# Fitting a helical hairpin to a chemotaxis protein

The starting design is a 92-residue minibinder, two helices joined by a loop, lying lengthwise along a helical stretch of a methyl-accepting chemotaxis protein from Azospirillum brasilense.

Target sequence: MDSAIGGRSHLIADIATEAGNLGIEIADIAGHVEEVNGRLGHQANVFAQLRGTGNKMSESTQRISAAATVARSVTEQARQEVESSHDRVQRSMDDIHALVAAVGGIEGQIAGLQEALDRVGRVAKEIFVIAKPDQPAGAQRDH

Starting binder: SEILRELYKERAKLLGHRADYRYLIAAAQALLAEVYKQQKEVDPGDHEMREELKESERMAKEALRRAKALLKKAEELIAEAEKLIAEEKAKM

The predicted pose of the binder on its target:
């Protein structure tokens, strides 16, 4: 039994999973950073007009822009991974819905076949009764 | 060797994440500094602008807190991967 190799494969898989989760979390944090940057940029325009001073905001914008570039790249990669996962789930849901409908159709066909077989059995019994003339009609009193 | 290859692959991804979290921390710190600067410049009577800056402060602080916590987790995973690499090399 190769349990030591299986144990290391499990540990590597755990690390890979956690690394993927860390990548997704980067995208969420980067989105918040980008939102704050947008808010501050809007307000920076107001302050620049009032004071006529752009130097400190230019320095802050350069530092924010560099960080936003990295965050934007990470965000796009994480977004693509999420979108791919969502598309796979959607296709699976569509397939499940089609399967449920097909099973329902098969169940209906089985029920219809059972009913048809029951009708055939009743007709066969009626033919058999007609071919053997006896008195069950009086007992039935078709009134 | 295949185990080492997989471990080095994961370590490389984690090192990239560590770098990304360090950049996000720096970005959040720069944004906080800008928030504090604008808060000093805003008129105390401008209630709408003060509330916008307070929300920006909250968001930047939360991003900073989360990025720092996740940087620590990335460093822990890097240390774990490096431990497994060293153990695998010792068996060769």
């Amino acid at each position: 039994m190769d349990s030591a190799i299986g144990g290391r494969s499990h540990l590597i898989a755990d690390i890979a999973t956690e690394a993927g989760n860390l990548g997704i979390e980067i995208a969420d944090i980067a989105g918040h950073v980008e939102e704050v940057n947008g808010r501050l940029g809007h307000q920076a325009n107001v302050f620049a007009q009032l004071r006529g001073t752009g130097n400190k905001m230019s320095e802050s914008t350069q530092r924010i822009s560099a960080a936003a570039t990295v965050a934007r790249s990470v965000t796009e990669q994480a977004r693509q991974e999420v979108e791919s996962s969502h598309d796979r789930v959607q296709r699976s849901m569509d397939d499940i819905h089609a399967l449920v409908a097909a099973v329902g159709g098969i169940e209906g066909q089985i029920a219809g076949l059972q009913e048809a077989l029951d009708r055939v059995g009743r007709v066969a019994k009626e033919i058999f009764v007609i071919a053997k003339p006896d008195q069950p009609a009086g007992a039935q009193r078709d009134h | 060797s295949e185990i080492l290859r997989e471990l080095y692959k994961e370590r490389a991804k984690l090192l990239g994440h560590r770098a990304d979290y360090r950049y996000l921390i720096a970005a959040a710190q720069a944004l906080l500094a800008e928030v504090y600067k604008q808060q000093k410049e805003v008129d105390p009577g401008d209630h709408e602008m003060r509330e916008e800056l307070k929300e920006s402060e909250r968001m930047a602080k939360e991003a900073l807190r989360r990025a720092k916590a996740l940087l620590k987790k990335a460093e822990e995973l890097i240390a774990e991967a490096e431990k497994l690499i060293a153990e695998e090399k010792a068996k060769m």

The binder's first helix follows a mostly hydrophobic stripe from target Ile12 to Leu40. Its loop sits by target Phe47, and the second helix runs back past charged target residues, including Arg39, Asp28, Glu25, Glu18 and Arg8.

All structures and changes in binding here are predictions, not measurements. Each step swaps one or more binder residues and is compared with the running best.

## Along both helices

Problem: What do Leu14Lys in the first helix and Lys91Leu at the binder's tail do?

Solution: Computed binding goes down sharply, and the model cannot place the binder reliably. Leu14 rests on target Ala19, a small nonpolar spot that probably suits lysine poorly. Removing Lys91's positive charge near target Arg8 looks helpful on paper, but the two effects cannot be separated.

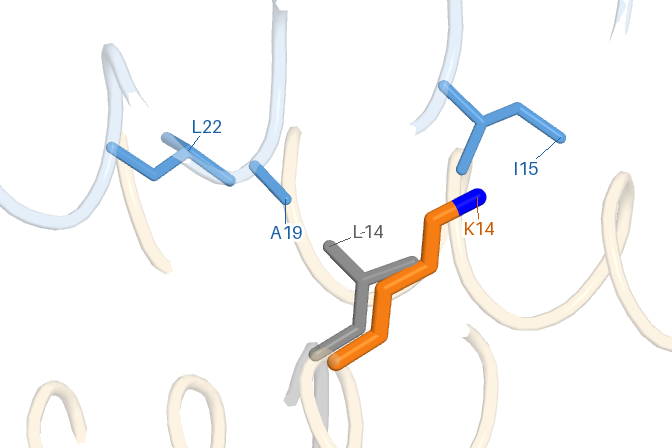
Leu14Lys overlaid on the earlier pose near target Ile15, Ala19 and Leu22, with the old side chain gray, the new one orange and target residues blue. Each close-up shows one of several predicted models, with close polar atoms joined by dashes; the text follows the consensus of the predictions, so the two can differ.

Problem: How does Leu53Asp, early in the second helix, fare?

Solution: The binder is more likely to bind, by the model, and this becomes the running best. Leucine leans on target Gln43, whereas aspartate only grazes it. A polar residue may suit this polar neighborhood, though the contacts offer no clear explanation.

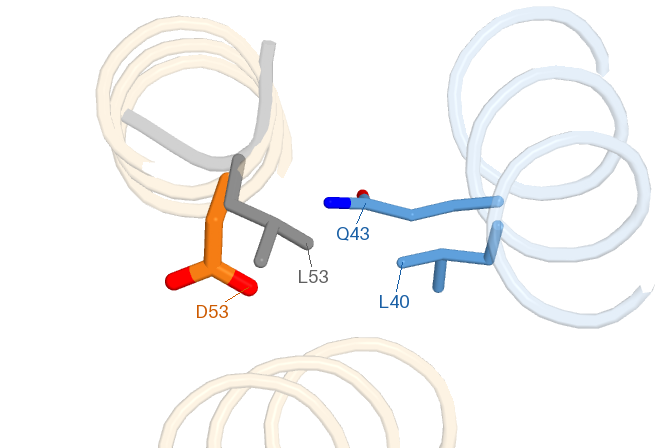
Leu53Asp beside target Leu40 and Gln43.

Problem: What happens when Ile3Phe, Leu14Trp and Asp20Trp put aromatic rings on the first helix?

Solution: The design is far less likely to bind, by the model, and has no dependable pose. The original residues brush target Ile12, cover Ala19 and meet Ile26, respectively. The rings may crowd the helices apart, though no single swap can be blamed.

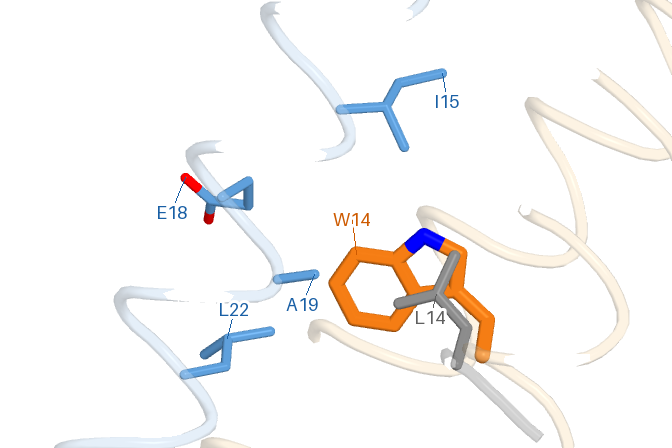
Leu14Trp near target Ile15, Glu18, Ala19 and Leu22.

## Around target Leu40 and Phe47

Problem: What comes of pairing Gln38Glu with Glu55Asp?

Solution: Computed binding drops steeply, leaving the placement uncertain. Gln38 hydrogen-bonds to the backbone of target Leu40 and lies against Leu40 and Phe47, while Glu55 only skims target Arg39. Glutamate lacks glutamine's side-chain hydrogen-bond donor and brings charge to a greasy patch, making it the likelier, but unproven, cause.

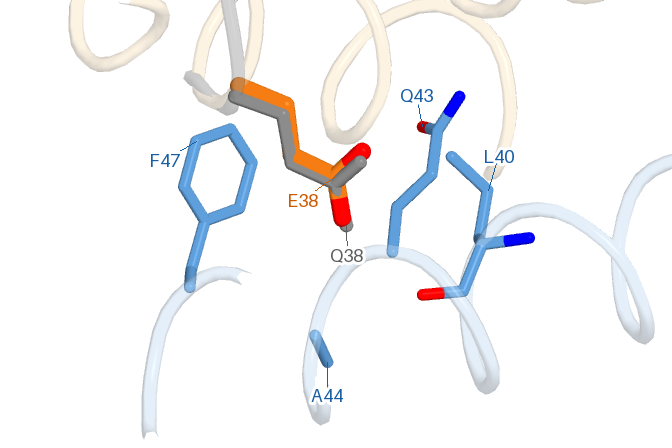
Gln38Glu among target Leu40, Gln43, Ala44 and Phe47.

Problem: How do Val42Ala in the loop and Ser56Asp in the second helix change things?

Solution: Computed binding goes down. Asp56 reaches further than serine, forming a salt bridge with target Arg39 and a hydrogen bond to Gln43. However, Ala42 hardly reaches target Phe47, binder Glu41 loses that ring, and binder Gln38 stops packing against Leu40. The lost packing may outweigh the new polar bonds.

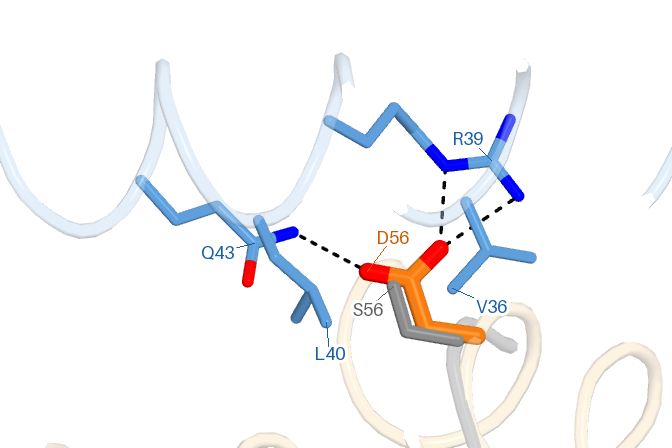
Ser56Asp with target Val36, Arg39, Leu40 and Gln43.

Problem: What does Gln38Lys do on its own?

Solution: By the model, the binder is less likely to bind. Lysine still lies against target Leu40 but gives up the backbone hydrogen bond and the contact with Phe47, which binder Glu41 also loses. Both charged replacements now appear in weaker designs, suggesting that this spot prefers a neutral side chain.

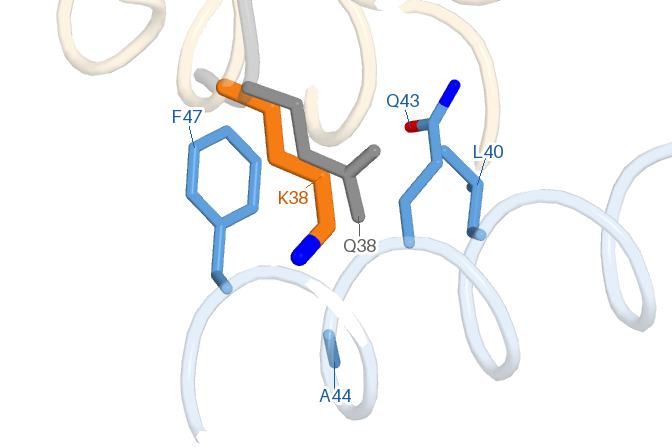
Gln38Lys near target Leu40, Gln43, Ala44 and Phe47.

Problem: What follows from Leu31Phe and Met49Phe, one on each helix?

Solution: Computed binding goes down a long way, with no trustworthy pose. Leu31 nestles among target Val33, Val36, Asn37 and Leu40, and Met49 lies over Val46 and Phe47. Phenylalanine keeps the hydrophobic character, so shape is the likelier trouble, at either site or both.

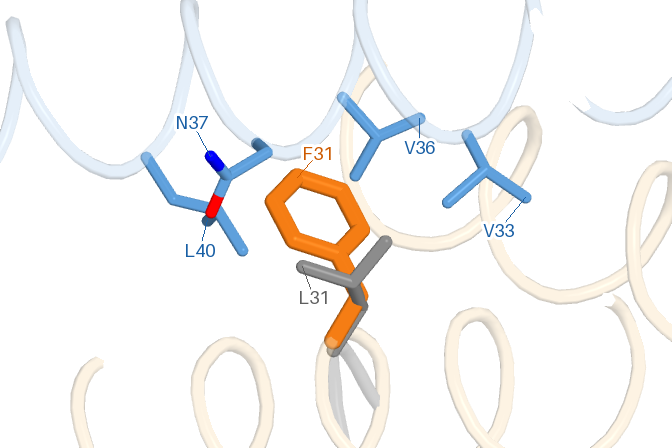
Leu31Phe overlaid on the earlier pose, with target Val33, Val36, Asn37 and Leu40.

Problem: How does the combination of Leu31Arg, Glu55Arg and Ser56Gly do?

Solution: The model finds it much less likely to bind and cannot settle on a placement. Arg31 would put charge into leucine's largely nonpolar seat, Arg55 could repel target Arg39, and Gly56 could loosen the helix. Any of these might contribute.

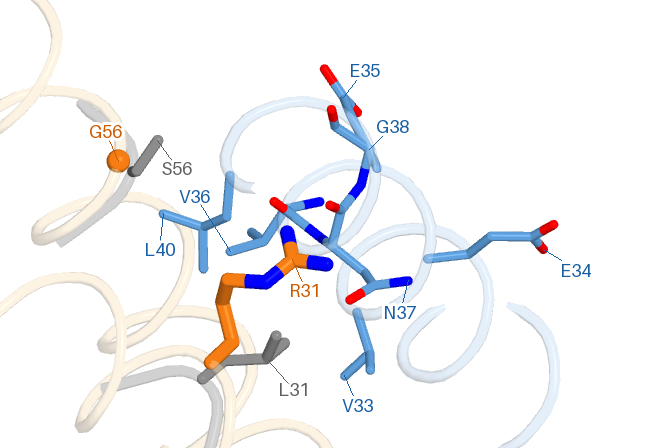
Leu31Arg and Ser56Gly overlaid on the earlier pose, near target Val33, Val36, Asn37 and Leu40.

Problem: What about Val35Phe, further along the first helix?

Solution: Computed binding goes down. The ring touches target Leu40 as valine does, but binder Gln38 loses Phe47, and Met49 loses both Val46 and Phe47. The added bulk seems to lift this end of the hairpin, at a cost that new contacts with target Val36 and Ile29 do not repay.

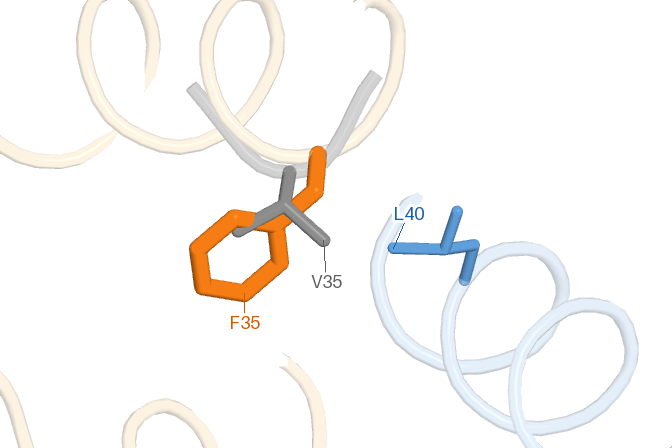
Val35Phe against target Leu40.

## The stripe from target Ile12 onward

Problem: What is the effect of His17Met, Met59Tyr and Leu77Tyr together?

Solution: Computed binding falls heavily, and the pose becomes unreliable. His17 hydrogen-bonds to the backbone of target Ala19 while fitting against Leu22, Gly23 and Ile26, and methionine cannot supply that bond. The tyrosines also add bulk where Met59 meets target Glu35, Val36 and Arg39 and Leu77 meets Glu18, so the cause stays open.

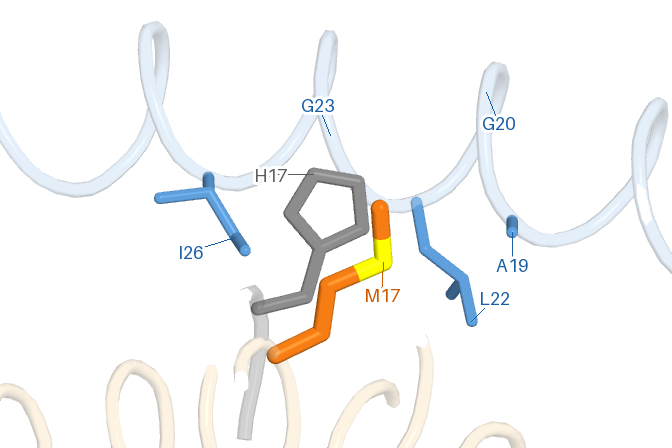
His17Met near target Ala19, Leu22, Gly23 and Ile26.

Problem: Does Leu7Met, near the binder's start, make a difference?

Solution: The design is about as likely to bind, by the model, so the running best stays. Methionine covers target Ile12 as leucine does, although binder Glu10 slips off Ile15. Either hydrophobic side chain appears to serve.

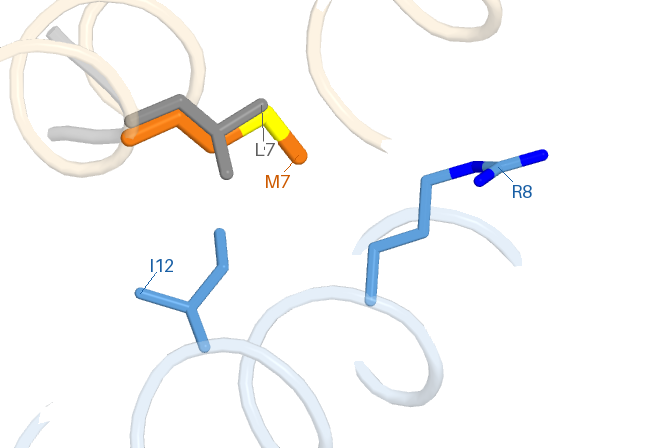
Leu7Met beside target Arg8 and Ile12.

Problem: Where do Glu6Tyr, Glu34Ala and Val35Ala take the design?

Solution: Computed binding holds roughly steady, and the swaps are set aside. Tyr6 extends glutamate's contact with target Ile12 to Ala16, while both alanines largely let go of Leu40, which binder Ser56 now meets. The changes may offset one another, or each may matter little.

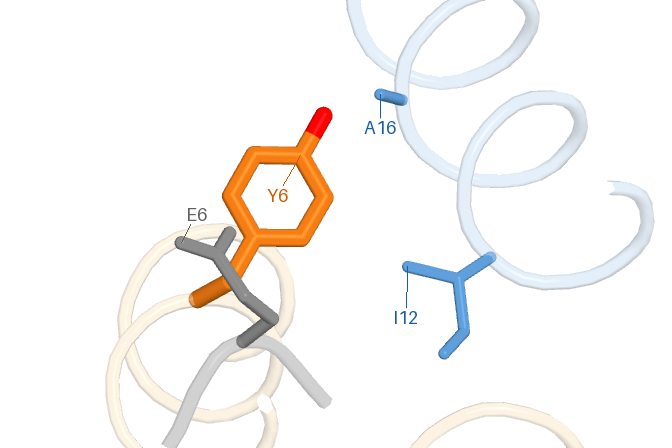
Glu6Tyr with target Ile12 and Ala16.

Problem: What does Glu10Tyr do, one helical turn along?

Solution: Computed binding is essentially unchanged, and Glu10 stays. Tyrosine keeps target Ala16 and trades Ile15 for Ile12. This position apparently has room for a ring but gains little from exchanging one hydrophobic neighbor for another.

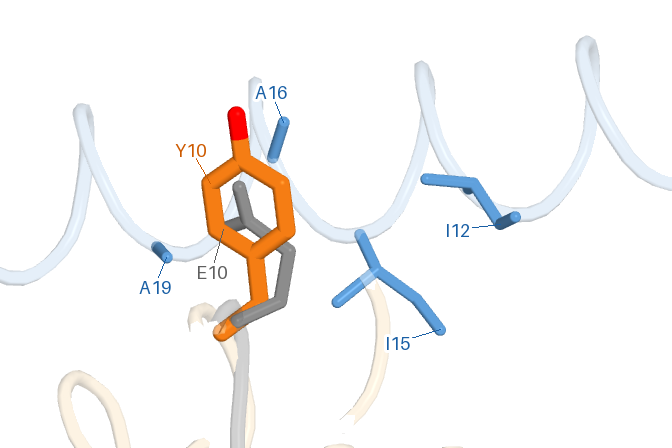
Glu10Tyr among target Ile12, Ile15, Ala16 and Ala19.

## The patch around target Val36

Problem: How does Ser56Met fare in the second helix?

Solution: By the model, binding is about equally likely, and the swap is not kept. Methionine settles against target Arg39 and Leu40, which serine only brushes, and binder Asp53 gains a hydrogen bond to Gln43. Binder Gln38 loses its packing and hydrogen bond at Leu40, so that bond seems replaceable when other contacts compensate.

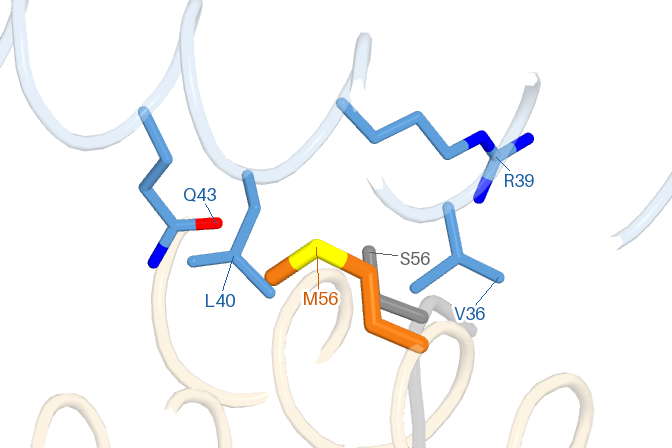
Ser56Met near target Val36, Arg39, Leu40 and Gln43.

Problem: What does Leu31Phe do without an accompanying swap?

Solution: Computed binding goes down sharply, and the model loses any firm placement. This swap alone could therefore account for the earlier result with Met49Phe. The seat formed by target Val33, Val36, Asn37 and Leu40 seems to fit leucine closely, with little room for a rigid ring.

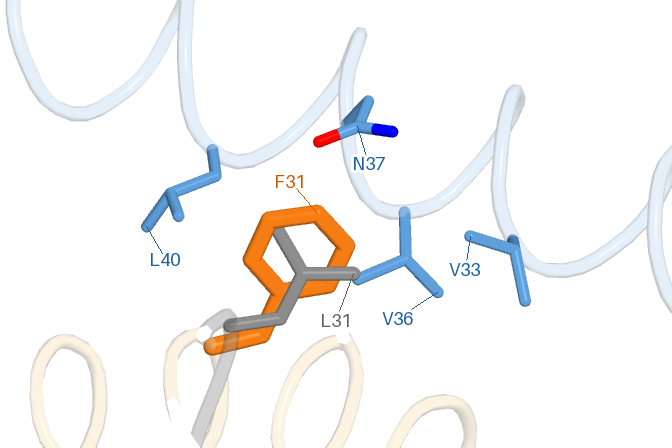
Leu31Phe among target Val33, Val36, Asn37 and Leu40.

## The tips and flanks of the hairpin

Problem: What happens with Leu7Gly in the first helix?

Solution: The binder is far less likely to bind, by the model, and its position is unresolved. Glycine removes the side chain covering target Ile12 and tends to destabilize helices. Since methionine is tolerated, the position probably needs a helix-friendly hydrophobic residue.

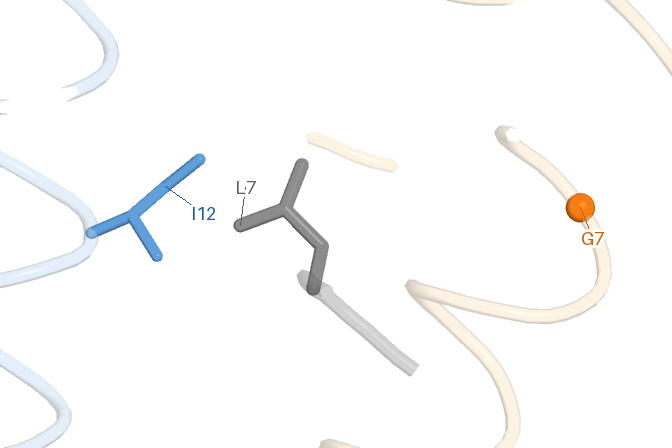
Leu7Gly overlaid on the earlier pose beside target Ile12.

Problem: What do Ile3Asn and Tyr21Phe do as a pair?

Solution: Computed binding goes up, and both swaps join the running best. Asn3 sits against target Ile12, which isoleucine only grazes. Phe21 loses tyrosine's hydrogen bond to the target Leu22 backbone but keeps its packing on Leu22 and Ile26. The hydroxyl thus looks dispensable, though neither swap can take sole credit.

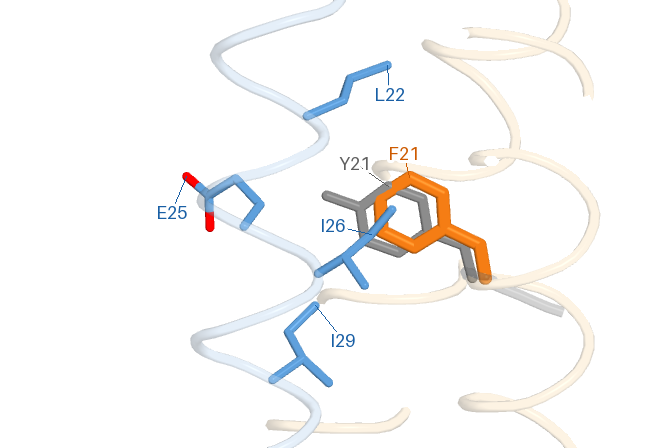
Tyr21Phe with target Leu22, Glu25, Ile26 and Ile29.

Problem: How do Glu41Met, Leu70Gly and Lys91Asp work out together?

Solution: By the model, the design is more likely to bind, and it becomes the running best. Asp91 replaces a like-charge encounter with target Arg8 with a salt bridge, and Met41 offers Phe47 a more hydrophobic partner. Gly70 gives up most of leucine's contact with target Leu22 and Glu25, but binder Lys73 and Phe21 pick up those residues, respectively. The individual contributions are unknown.

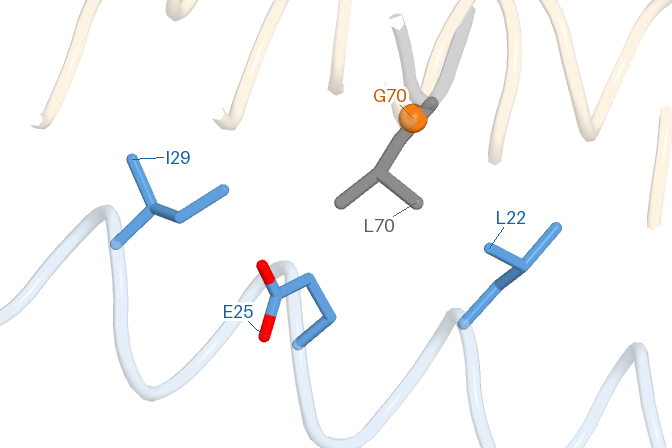
Leu70Gly near target Leu22, Glu25 and Ile29.

Problem: What changes when Glu34Gln and Glu55Ala remove negative charge?

Solution: Computed binding stays about level, so the running best stands. Gln34 lies against target Leu40 as glutamate does, and position 55 still only skims Arg39. Binder Gln38 gains a hydrogen bond to target Gln43 while Glu52 loses its salt bridge with Arg39, perhaps an even trade.

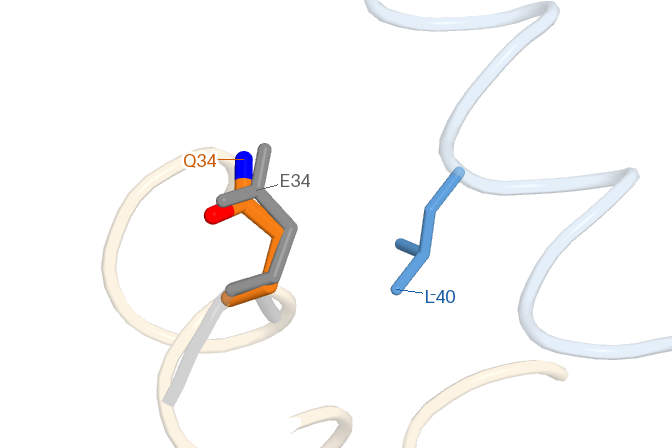
Glu34Gln beside target Leu40.

## What this target wants

The overall best design carries Ile3Asn, Tyr21Phe, Glu41Met, Leu53Asp, Leu70Gly and Lys91Asp. By the model, it is far more likely to bind than the start, and its interface is predicted with confidence.

Final binder: SENLRELYKERAKLLGHRADFRYLIAAAQALLAEVYKQQKMVDPGDHEMREEDKESERMAKEALRRAKAGLKKAEELIAEAEKLIAEEKADM

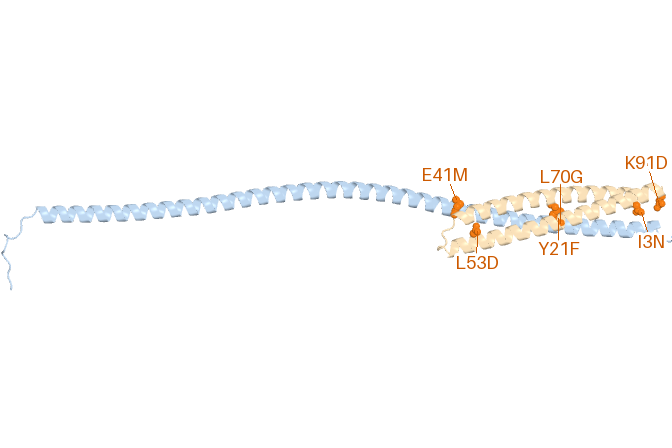
The final complex, with the target pale blue, the binder pale orange and side chains that differ from the start as orange spheres.

The predictions favor a hydrophobic stripe of well-fitted side chains. The clearest needs are leucine at binder position 31, amid target Val33, Val36 and Leu40, and leucine or methionine at 7, over target Ile12. Between them, the best design keeps Leu14, His17, Phe21 and Leu24 along target Ala19 to Ala30, though none is tested alone.

Near the loop, the predictions favor keeping target Phe47 covered by binder Gln38, Met41, Val42 and Met49: every weaker design with a reliable pose loses some contact with that ring. Nearby, binder position 53 prefers aspartate to leucine.

Along the second helix, the favored design matches charges. Binder Glu52 pairs with target Arg39, Arg66 with Glu25 and Asp28, Lys73 with Glu18, and Glu87, Glu88 and Asp91 with Arg8.

The predictions argue against phenylalanine at binder positions 31 or 35, glycine at 7 and lysine at 38. Combinations that put charge or large rings into the stripe also fare poorly, and an added salt bridge is no guarantee of better computed binding when packing is lost with it.